Scientist: The target is a bacterial HPt domain-containing protein.

Target sequence: MAIYYSLENLREIAEGDEDFLKELANAFLEEIPIDLGSITEAIHNDNRELAYQFAHKMKPNIEMFGIDGLKEITIIEEWSKTSKNKATVLPNLENVLVTLNHVFDELREDFQL

Starting nanobody, numbered sequentially along the chain: DVQLVESGGGLVQPGGSLRLSCAASGFTLSDHFTGWFRQAPGKEREFIGAILPGISATYYAISERGRFTISRDNSKNTLYLQMNSLRPEDTAVYYCAAKLSPQGSIRLASLYDYWGQGTLVTVSS

Predicted structure:
């Protein structure tokens, strides 16, 4: 049983198609780390538009994989629309970074990727 | 103000190819599951396939794997269905649709929230 993600939603979506589940895990591992790097850079550079775009892009996959980080990524998305200092979301970014790195490790192990 | 508009339907000979387009307005396609269904005369609406939000993964009904390809152009907010090796039994009204919830079966039409008006594809000599 994975600690940082859940297969429940994915299995319901795929209706038992195990080859598709592996394809989903592989696509996540190929694309989401890039998005995570991009949002990190955007936040540090105070680039609000890019921070919004990457936070928004990542949300459906955080939710679909049952990852505990939807609140944190949503806070970053909402912050990008304000004038608040980036320091107010650095703890949220750190939480997302730690959580997603655990998810990457679990997916690689669980799907032998 | 949400709208999905299919285009590209028409008459094509058996063995031919056709590319359908679905232009979306009022929402961003890549935020949601989006896909294609079809309904032949006298039959139930049938799932063809869908593309996932946020990542480049597609899911196809087993019967359609190999002949049909779904793609998305995010810069145009448009979904495509490339159909090859068409047969008379592919004659149907083709619909694009969007599923807002990230939960539940991707194949169930009742879980899709927005629908286009459909475009007719006729495969005949």

All structures and binding outcomes here are computed predictions, not measurements.

What does Y59E do in the binder's CDR2?

Colleague: It ranks about the same, so the starting design remains the current lead. Tyr59 rests against target Asp17 and Phe20. Glutamate keeps the Phe20 contact but brings a like charge near Asp17, a cost perhaps offset by new contacts from binder Ile55 and Ala57.

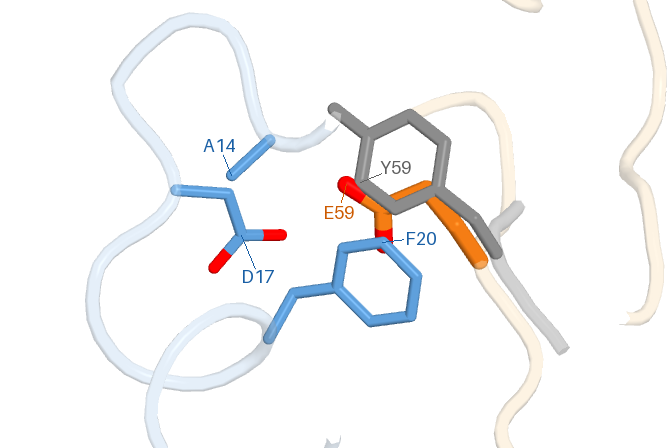
Y59E, with the old side chain gray, the new one orange, and target Ala14, Asp17 and Phe20 blue. Throughout, dashed lines are the polar contacts of just the one model drawn; the text follows the consensus of the predictions, so the two can differ.

Scientist: And G54Y+L108R, in CDR2 and CDR3?

Colleague: The pair ranks better and becomes the current lead. Gly54 offers a backbone hydrogen bond to target Lys57, whereas tyrosine lies against Lys57 and Pro60. Binder Leu108 has no stable partner, but arginine forms a salt bridge with target Glu15. Either mutation, or both, could be responsible.

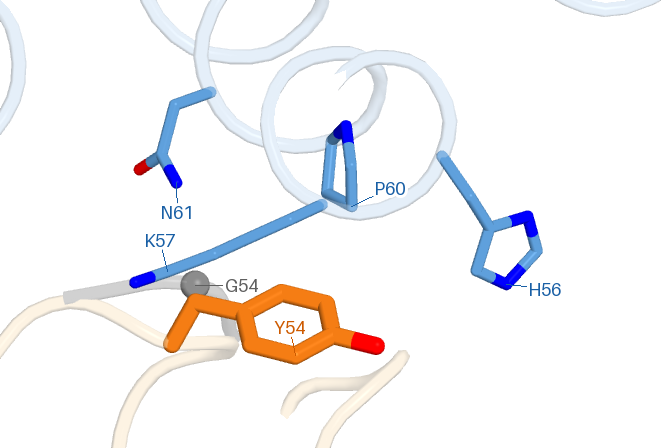
G54Y beside target His56, Lys57, Pro60 and Asn61.

Scientist: What about L52F in CDR2?

Colleague: It ranks worse. Phenylalanine keeps leucine's contacts with target Phe20, Leu24 and Met64 and adds Ile13. However, binder Asp31 and Ala57 lose packing, so the ring may unsettle the surrounding fit.

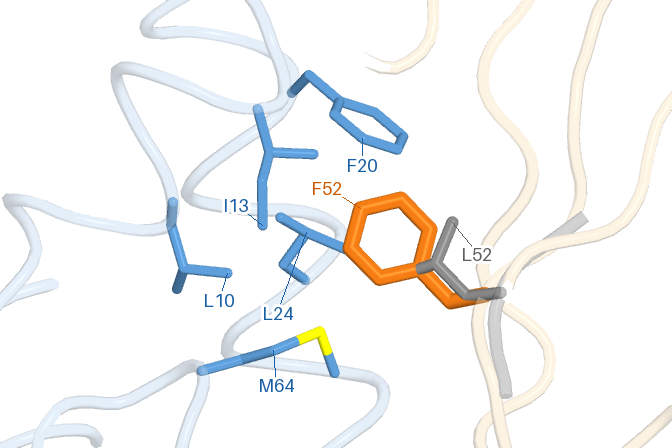
L52F among target Leu10, Ile13, Phe20, Leu24 and Met64.

Scientist: How does S105H fare in CDR3?

Colleague: The calculation strongly disfavors it. Like serine, histidine hydrogen-bonds to target Glu15, and it also reaches Glu12. But binder Pro53 and Pro102 both lose target Met64, suggesting that extra bulk here disturbs hydrophobic packing elsewhere.

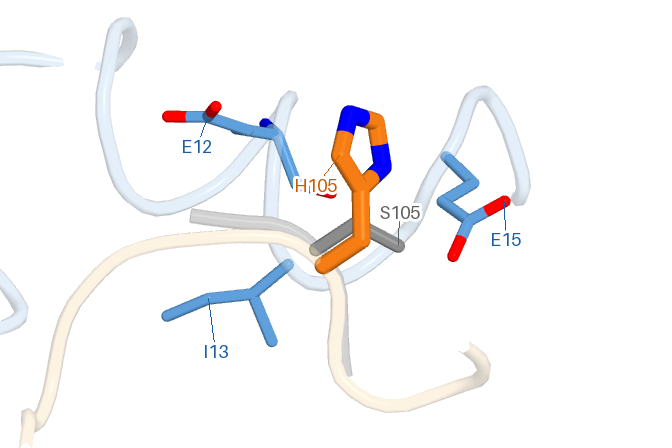
S105H near target Glu12, Ile13 and Glu15.

Scientist: And P102N, in the same loop?

Colleague: This mutant ranks worse. Proline touches target Glu63 and Met64; asparagine gains a hydrogen bond to Glu63 but gives up Met64. The polar bond seems a poor trade for nonpolar contact.

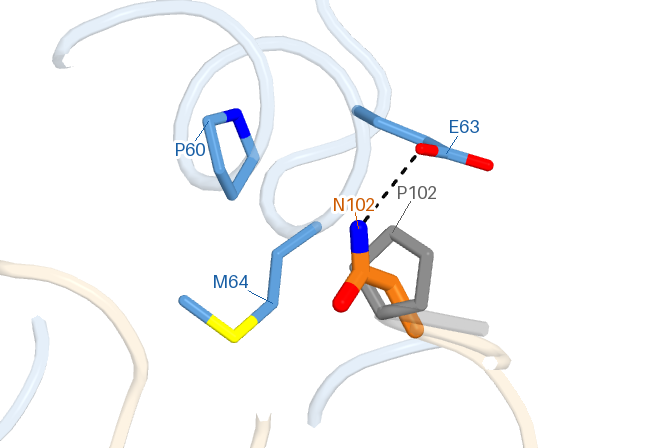
P102N with target Pro60, Glu63 and Met64.

Scientist: What happens with Y54Q+R108Q?

Colleague: It ranks far worse. Gln54 still meets target Lys57 and Pro60, though without an aromatic face, and Gln108 loses the salt bridge to target Glu15. Binder Pro102 also loses its packing. The two mutations' shares can't be separated.

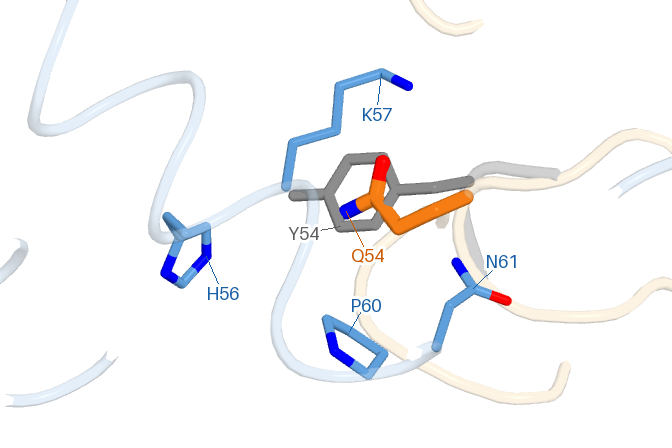
Y54Q beside target His56, Lys57, Pro60 and Asn61.

Scientist: And D31H+I106W, in CDR1 and CDR3?

Colleague: That pair is strongly disfavored. In the current lead, Asp31 hydrogen-bonds to target His56, while Ile106 meets target Ile13 through packing and a backbone hydrogen bond. The mutant has no reliable predicted placement, so its contacts can't explain the drop.

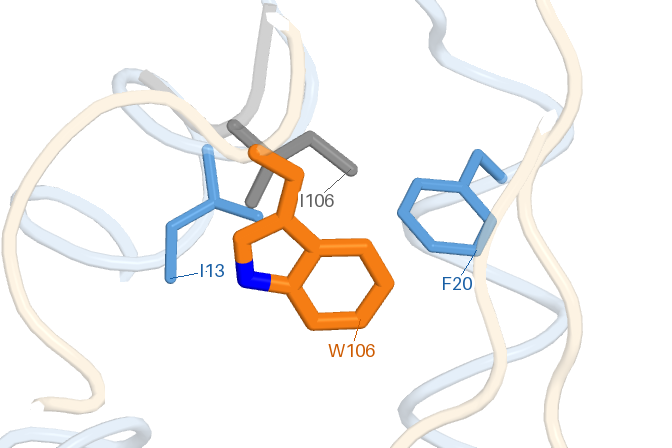
I106W with target Ile13 and Phe20.

Scientist: What about Y59A+S105D?

Colleague: It ranks far worse, and its docking is also uncertain. Alanine removes the ring that meets target Asp17 and Phe20, and aspartate puts a negative charge where serine bonds to target Glu15. Lost packing and repulsion are plausible causes, but only inferences.

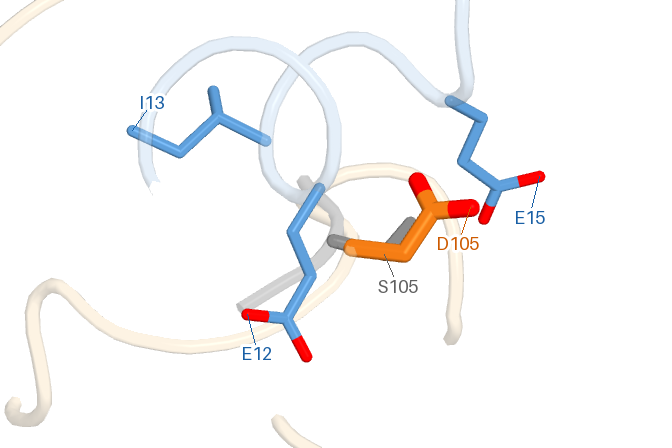
S105D laid onto the current lead's pose, near target Glu12, Ile13 and Glu15.

Scientist: How does A57L do in CDR2?

Colleague: The calculation favors it, and it joins the current lead. Alanine touches only target Phe20, while leucine spans Phe20, Glu23 and Leu24. Covering more of that helical surface apparently outweighs the contacts lost by binder Ile55 and Ser56.

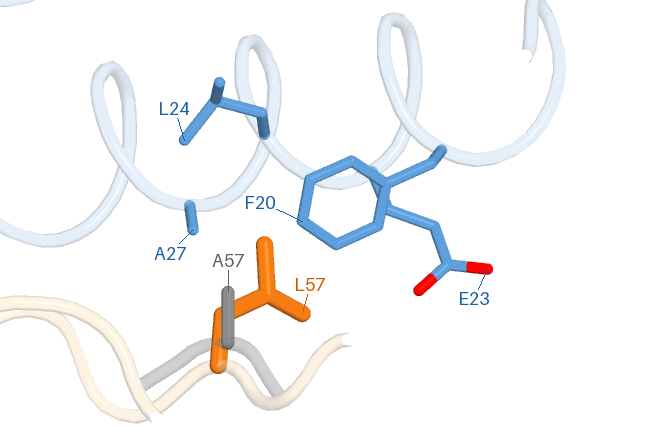
A57L beside target Phe20, Glu23, Leu24 and Ala27.

Scientist: And S56D+R108N?

Colleague: The ranking is essentially unchanged, and neither is kept. Binder position 56 bonds to target Glu31 through its backbone, which aspartate can do too. Asn108 loses the salt bridge to target Glu15, so either that bridge is dispensable here or Asp56 compensates.

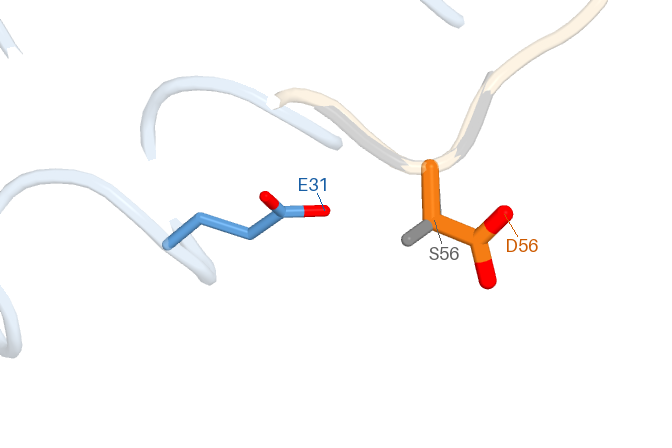
S56D with target Glu31.

Scientist: What does L52F do with Leu57 present?

Colleague: Here it ranks better and is carried forward. Leu52 now touches only target Phe20 and Met64, and phenylalanine adds Ile13 and Leu24. Since the same mutation is disfavored alongside Ala57, its value depends on that neighbor. Perhaps Leu57 helps seat the ring on the hydrophobic patch.

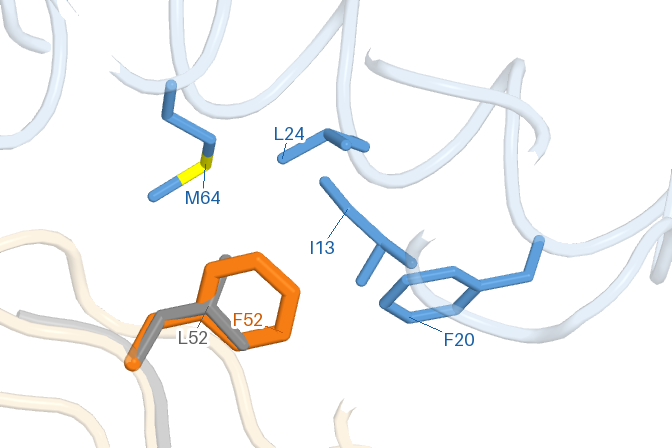
L52F among target Ile13, Phe20, Leu24 and Met64.

Scientist: What about P102R?

Colleague: It is disfavored. Arginine retains proline's contacts with target Pro60 and Met64, adding a salt bridge to Glu63 and a backbone hydrogen bond to Asn9. Yet binder Gln103 loses its hold on target Glu63, and the loop may miss proline's rigidity.

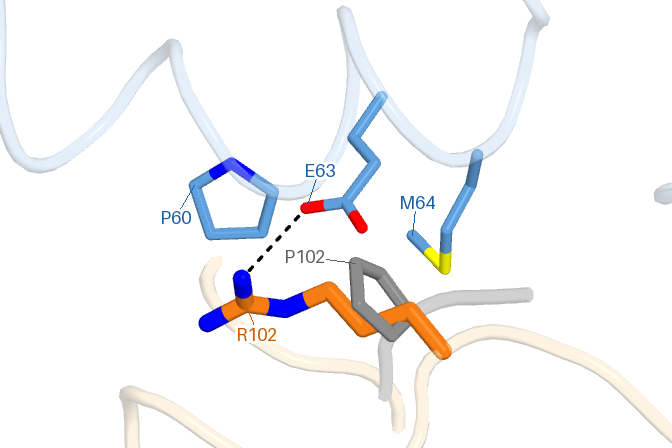
P102R with target Pro60, Glu63 and Met64.

Scientist: And F33L+Y54R, in CDR1 and CDR2?

Colleague: Together they rank worse. Phe33 reaches target Met64, but leucine finds no lasting contact. Arg54 keeps target Lys57, loses Pro60 and brings positive charge toward that lysine. Either change could contribute.

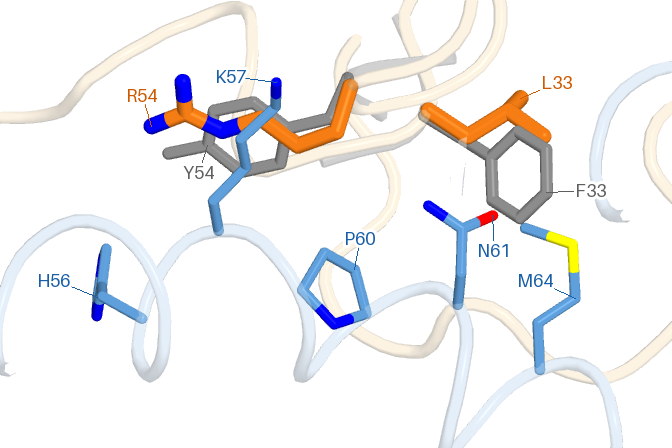
Y54R and F33L with target His56, Lys57, Pro60, Asn61 and Met64.

Scientist: What if F52L+R108L restores two starting residues?

Colleague: The calculation disfavors that. Leu52 gives up target Ile13 and Leu24, and Leu108 abandons target Glu15, although binder Arg107 picks up a salt bridge there. This fits the preference for Phe52 beside Leu57, without isolating position 108.

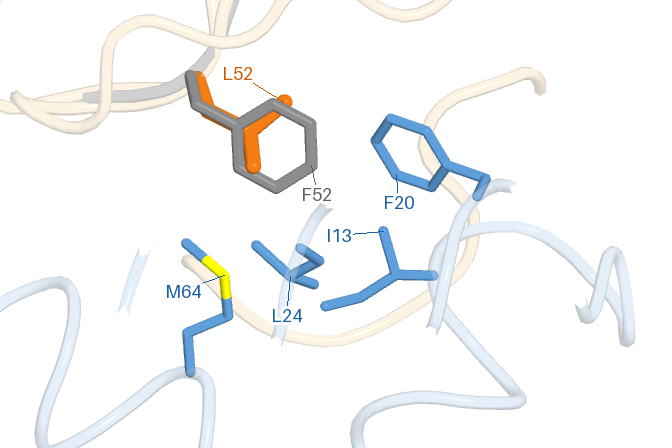
F52L among target Ile13, Phe20, Leu24 and Met64.

Scientist: How about P102I?

Colleague: It ranks far worse. Isoleucine keeps target Glu63 and Met64 but swaps Pro60 for Asn9, while binder Pro53 and Gln103 lose hydrogen bonds. Being nonpolar seems insufficient; proline's constrained backbone probably matters.

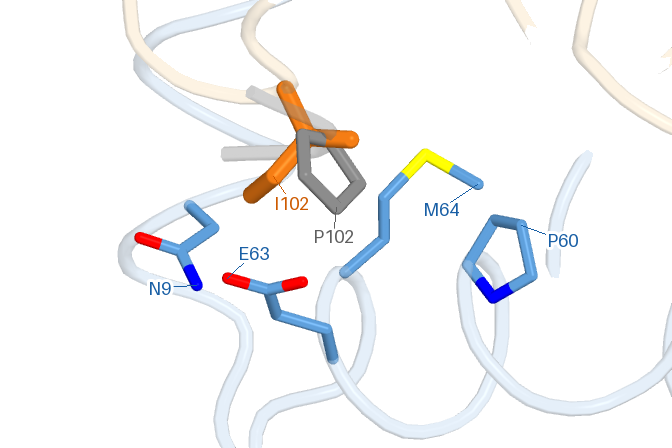
P102I near target Asn9, Pro60, Glu63 and Met64.

Scientist: And I106Y?

Colleague: This mutant is strongly disfavored. Tyrosine still touches target Ile13 and adds Phe20, but the backbone-to-backbone bond with Ile13 disappears. Binder Tyr59 also loses packing against target Ala14 and Asp17, which suggests crowding.

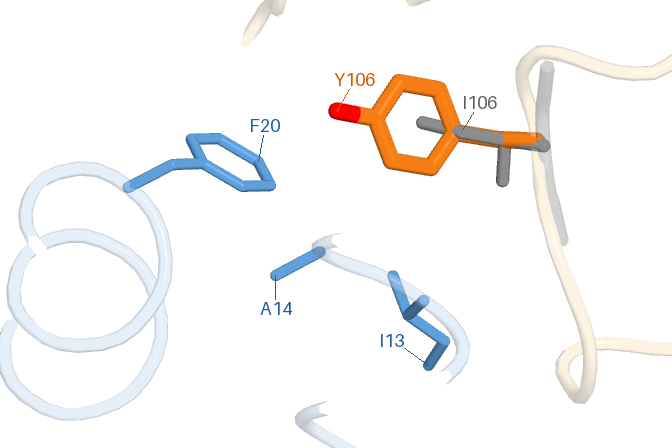
I106Y beside target Ile13, Ala14 and Phe20.

Scientist: What does R108Y do?

Colleague: It ranks far worse. A neutral hydrogen bond replaces the salt bridge to target Glu15, and binder Tyr59, Pro102 and Gln103 each lose a contact. Because asparagine is tolerated here alongside S56D, the ring's bulk may matter as well as the lost charge.

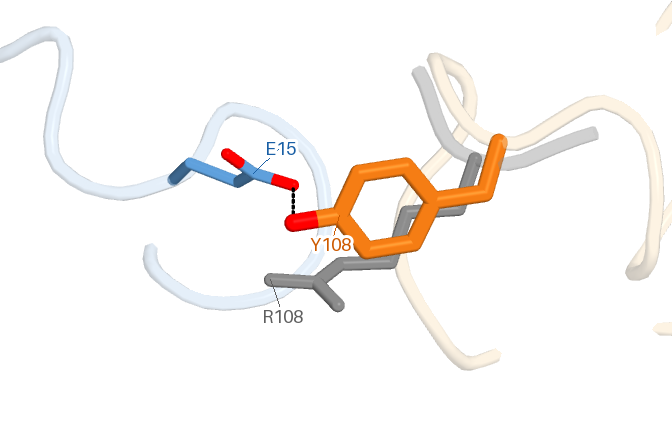
R108Y with target Glu15.

Scientist: And R107K, next door?

Colleague: It ranks about level, so arginine stays. Both side chains lie against target Ala14 and Glu15, and either long, positive residue appears to suit this acidic spot.

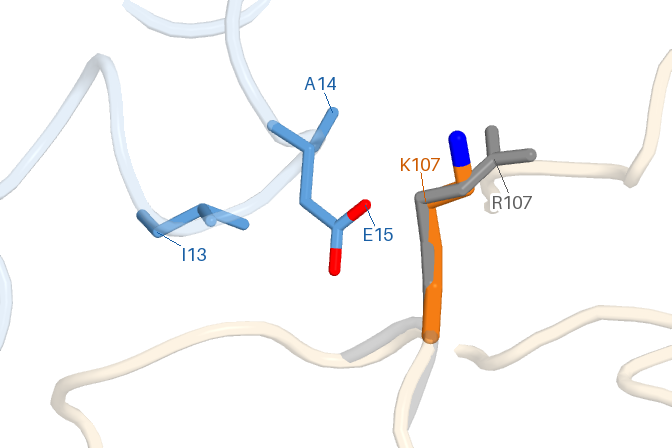
R107K near target Ile13, Ala14 and Glu15.

Scientist: What about L57V?

Colleague: The calculation strongly disfavors it. Valine touches the same target residues, Phe20, Glu23 and Leu24, so local contacts don't explain the drop. The shorter, beta-branched side chain may shift the binder, whose Asp31, Tyr59 and Pro102 each lose a contact.

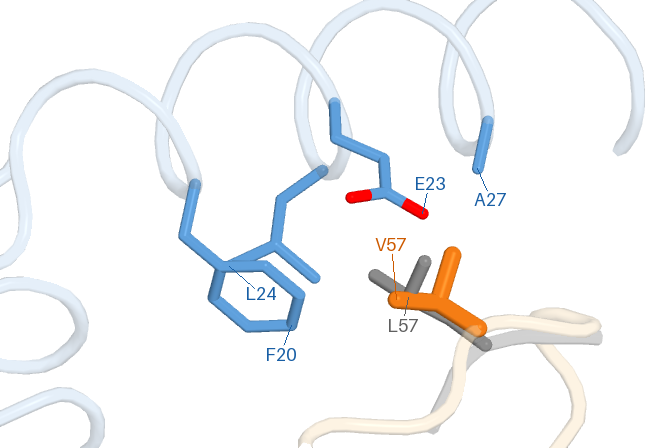
L57V beside target Phe20, Glu23, Leu24 and Ala27.

Scientist: Which design ranks best overall?

Colleague: The one carrying L52F+G54Y+A57L+L108R. It ranks far better than the start, and its interface is predicted with confidence.

Its sequence: DVQLVESGGGLVQPGGSLRLSCAASGFTLSDHFTGWFRQAPGKEREFIGAIFPYISLTYYAISERGRFTISRDNSKNTLYLQMNSLRPEDTAVYYCAAKLSPQGSIRRASLYDYWGQGTLVTVSS

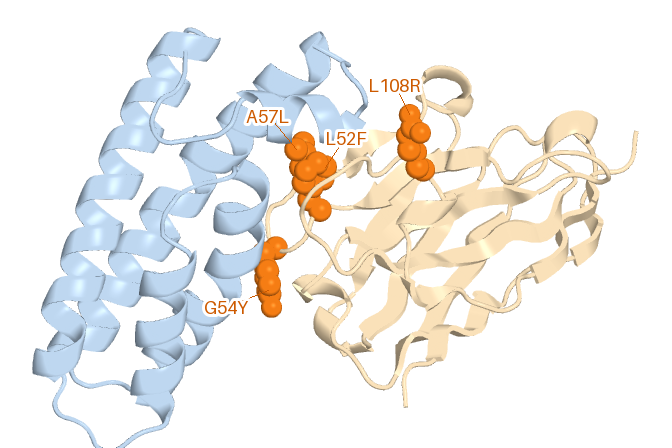
The whole final complex, target pale blue and binder pale orange, with side chains that differ from the start as orange spheres.

Scientist: So what does this target want from a binder?

Colleague: The predictions favor well-fitted hydrophobic cover over target Ile13, Phe20, Leu24 and Met64. The binder supplies it through Leu57, Ile106, Phe33 and Phe52, the last favored only once Leu57 is present. They also favor Tyr54 against target Lys57 and Pro60, together with Arg108 at target Glu15, though that gain belongs to the pair.

In CDR3, the preference is for rigid proline at 102 and small, neutral serine at 105, with either arginine or lysine at 107. Binder Asp31 and Tyr59 add hydrogen bonds to target His56 and Asp17, respectively.

The predictions argue against shortening binder Leu57, replacing Pro102, or putting rings at 105, 106 or 108. A new local contact often comes with losses elsewhere, so each mutation needs judging across the whole interface and alongside its current neighbors.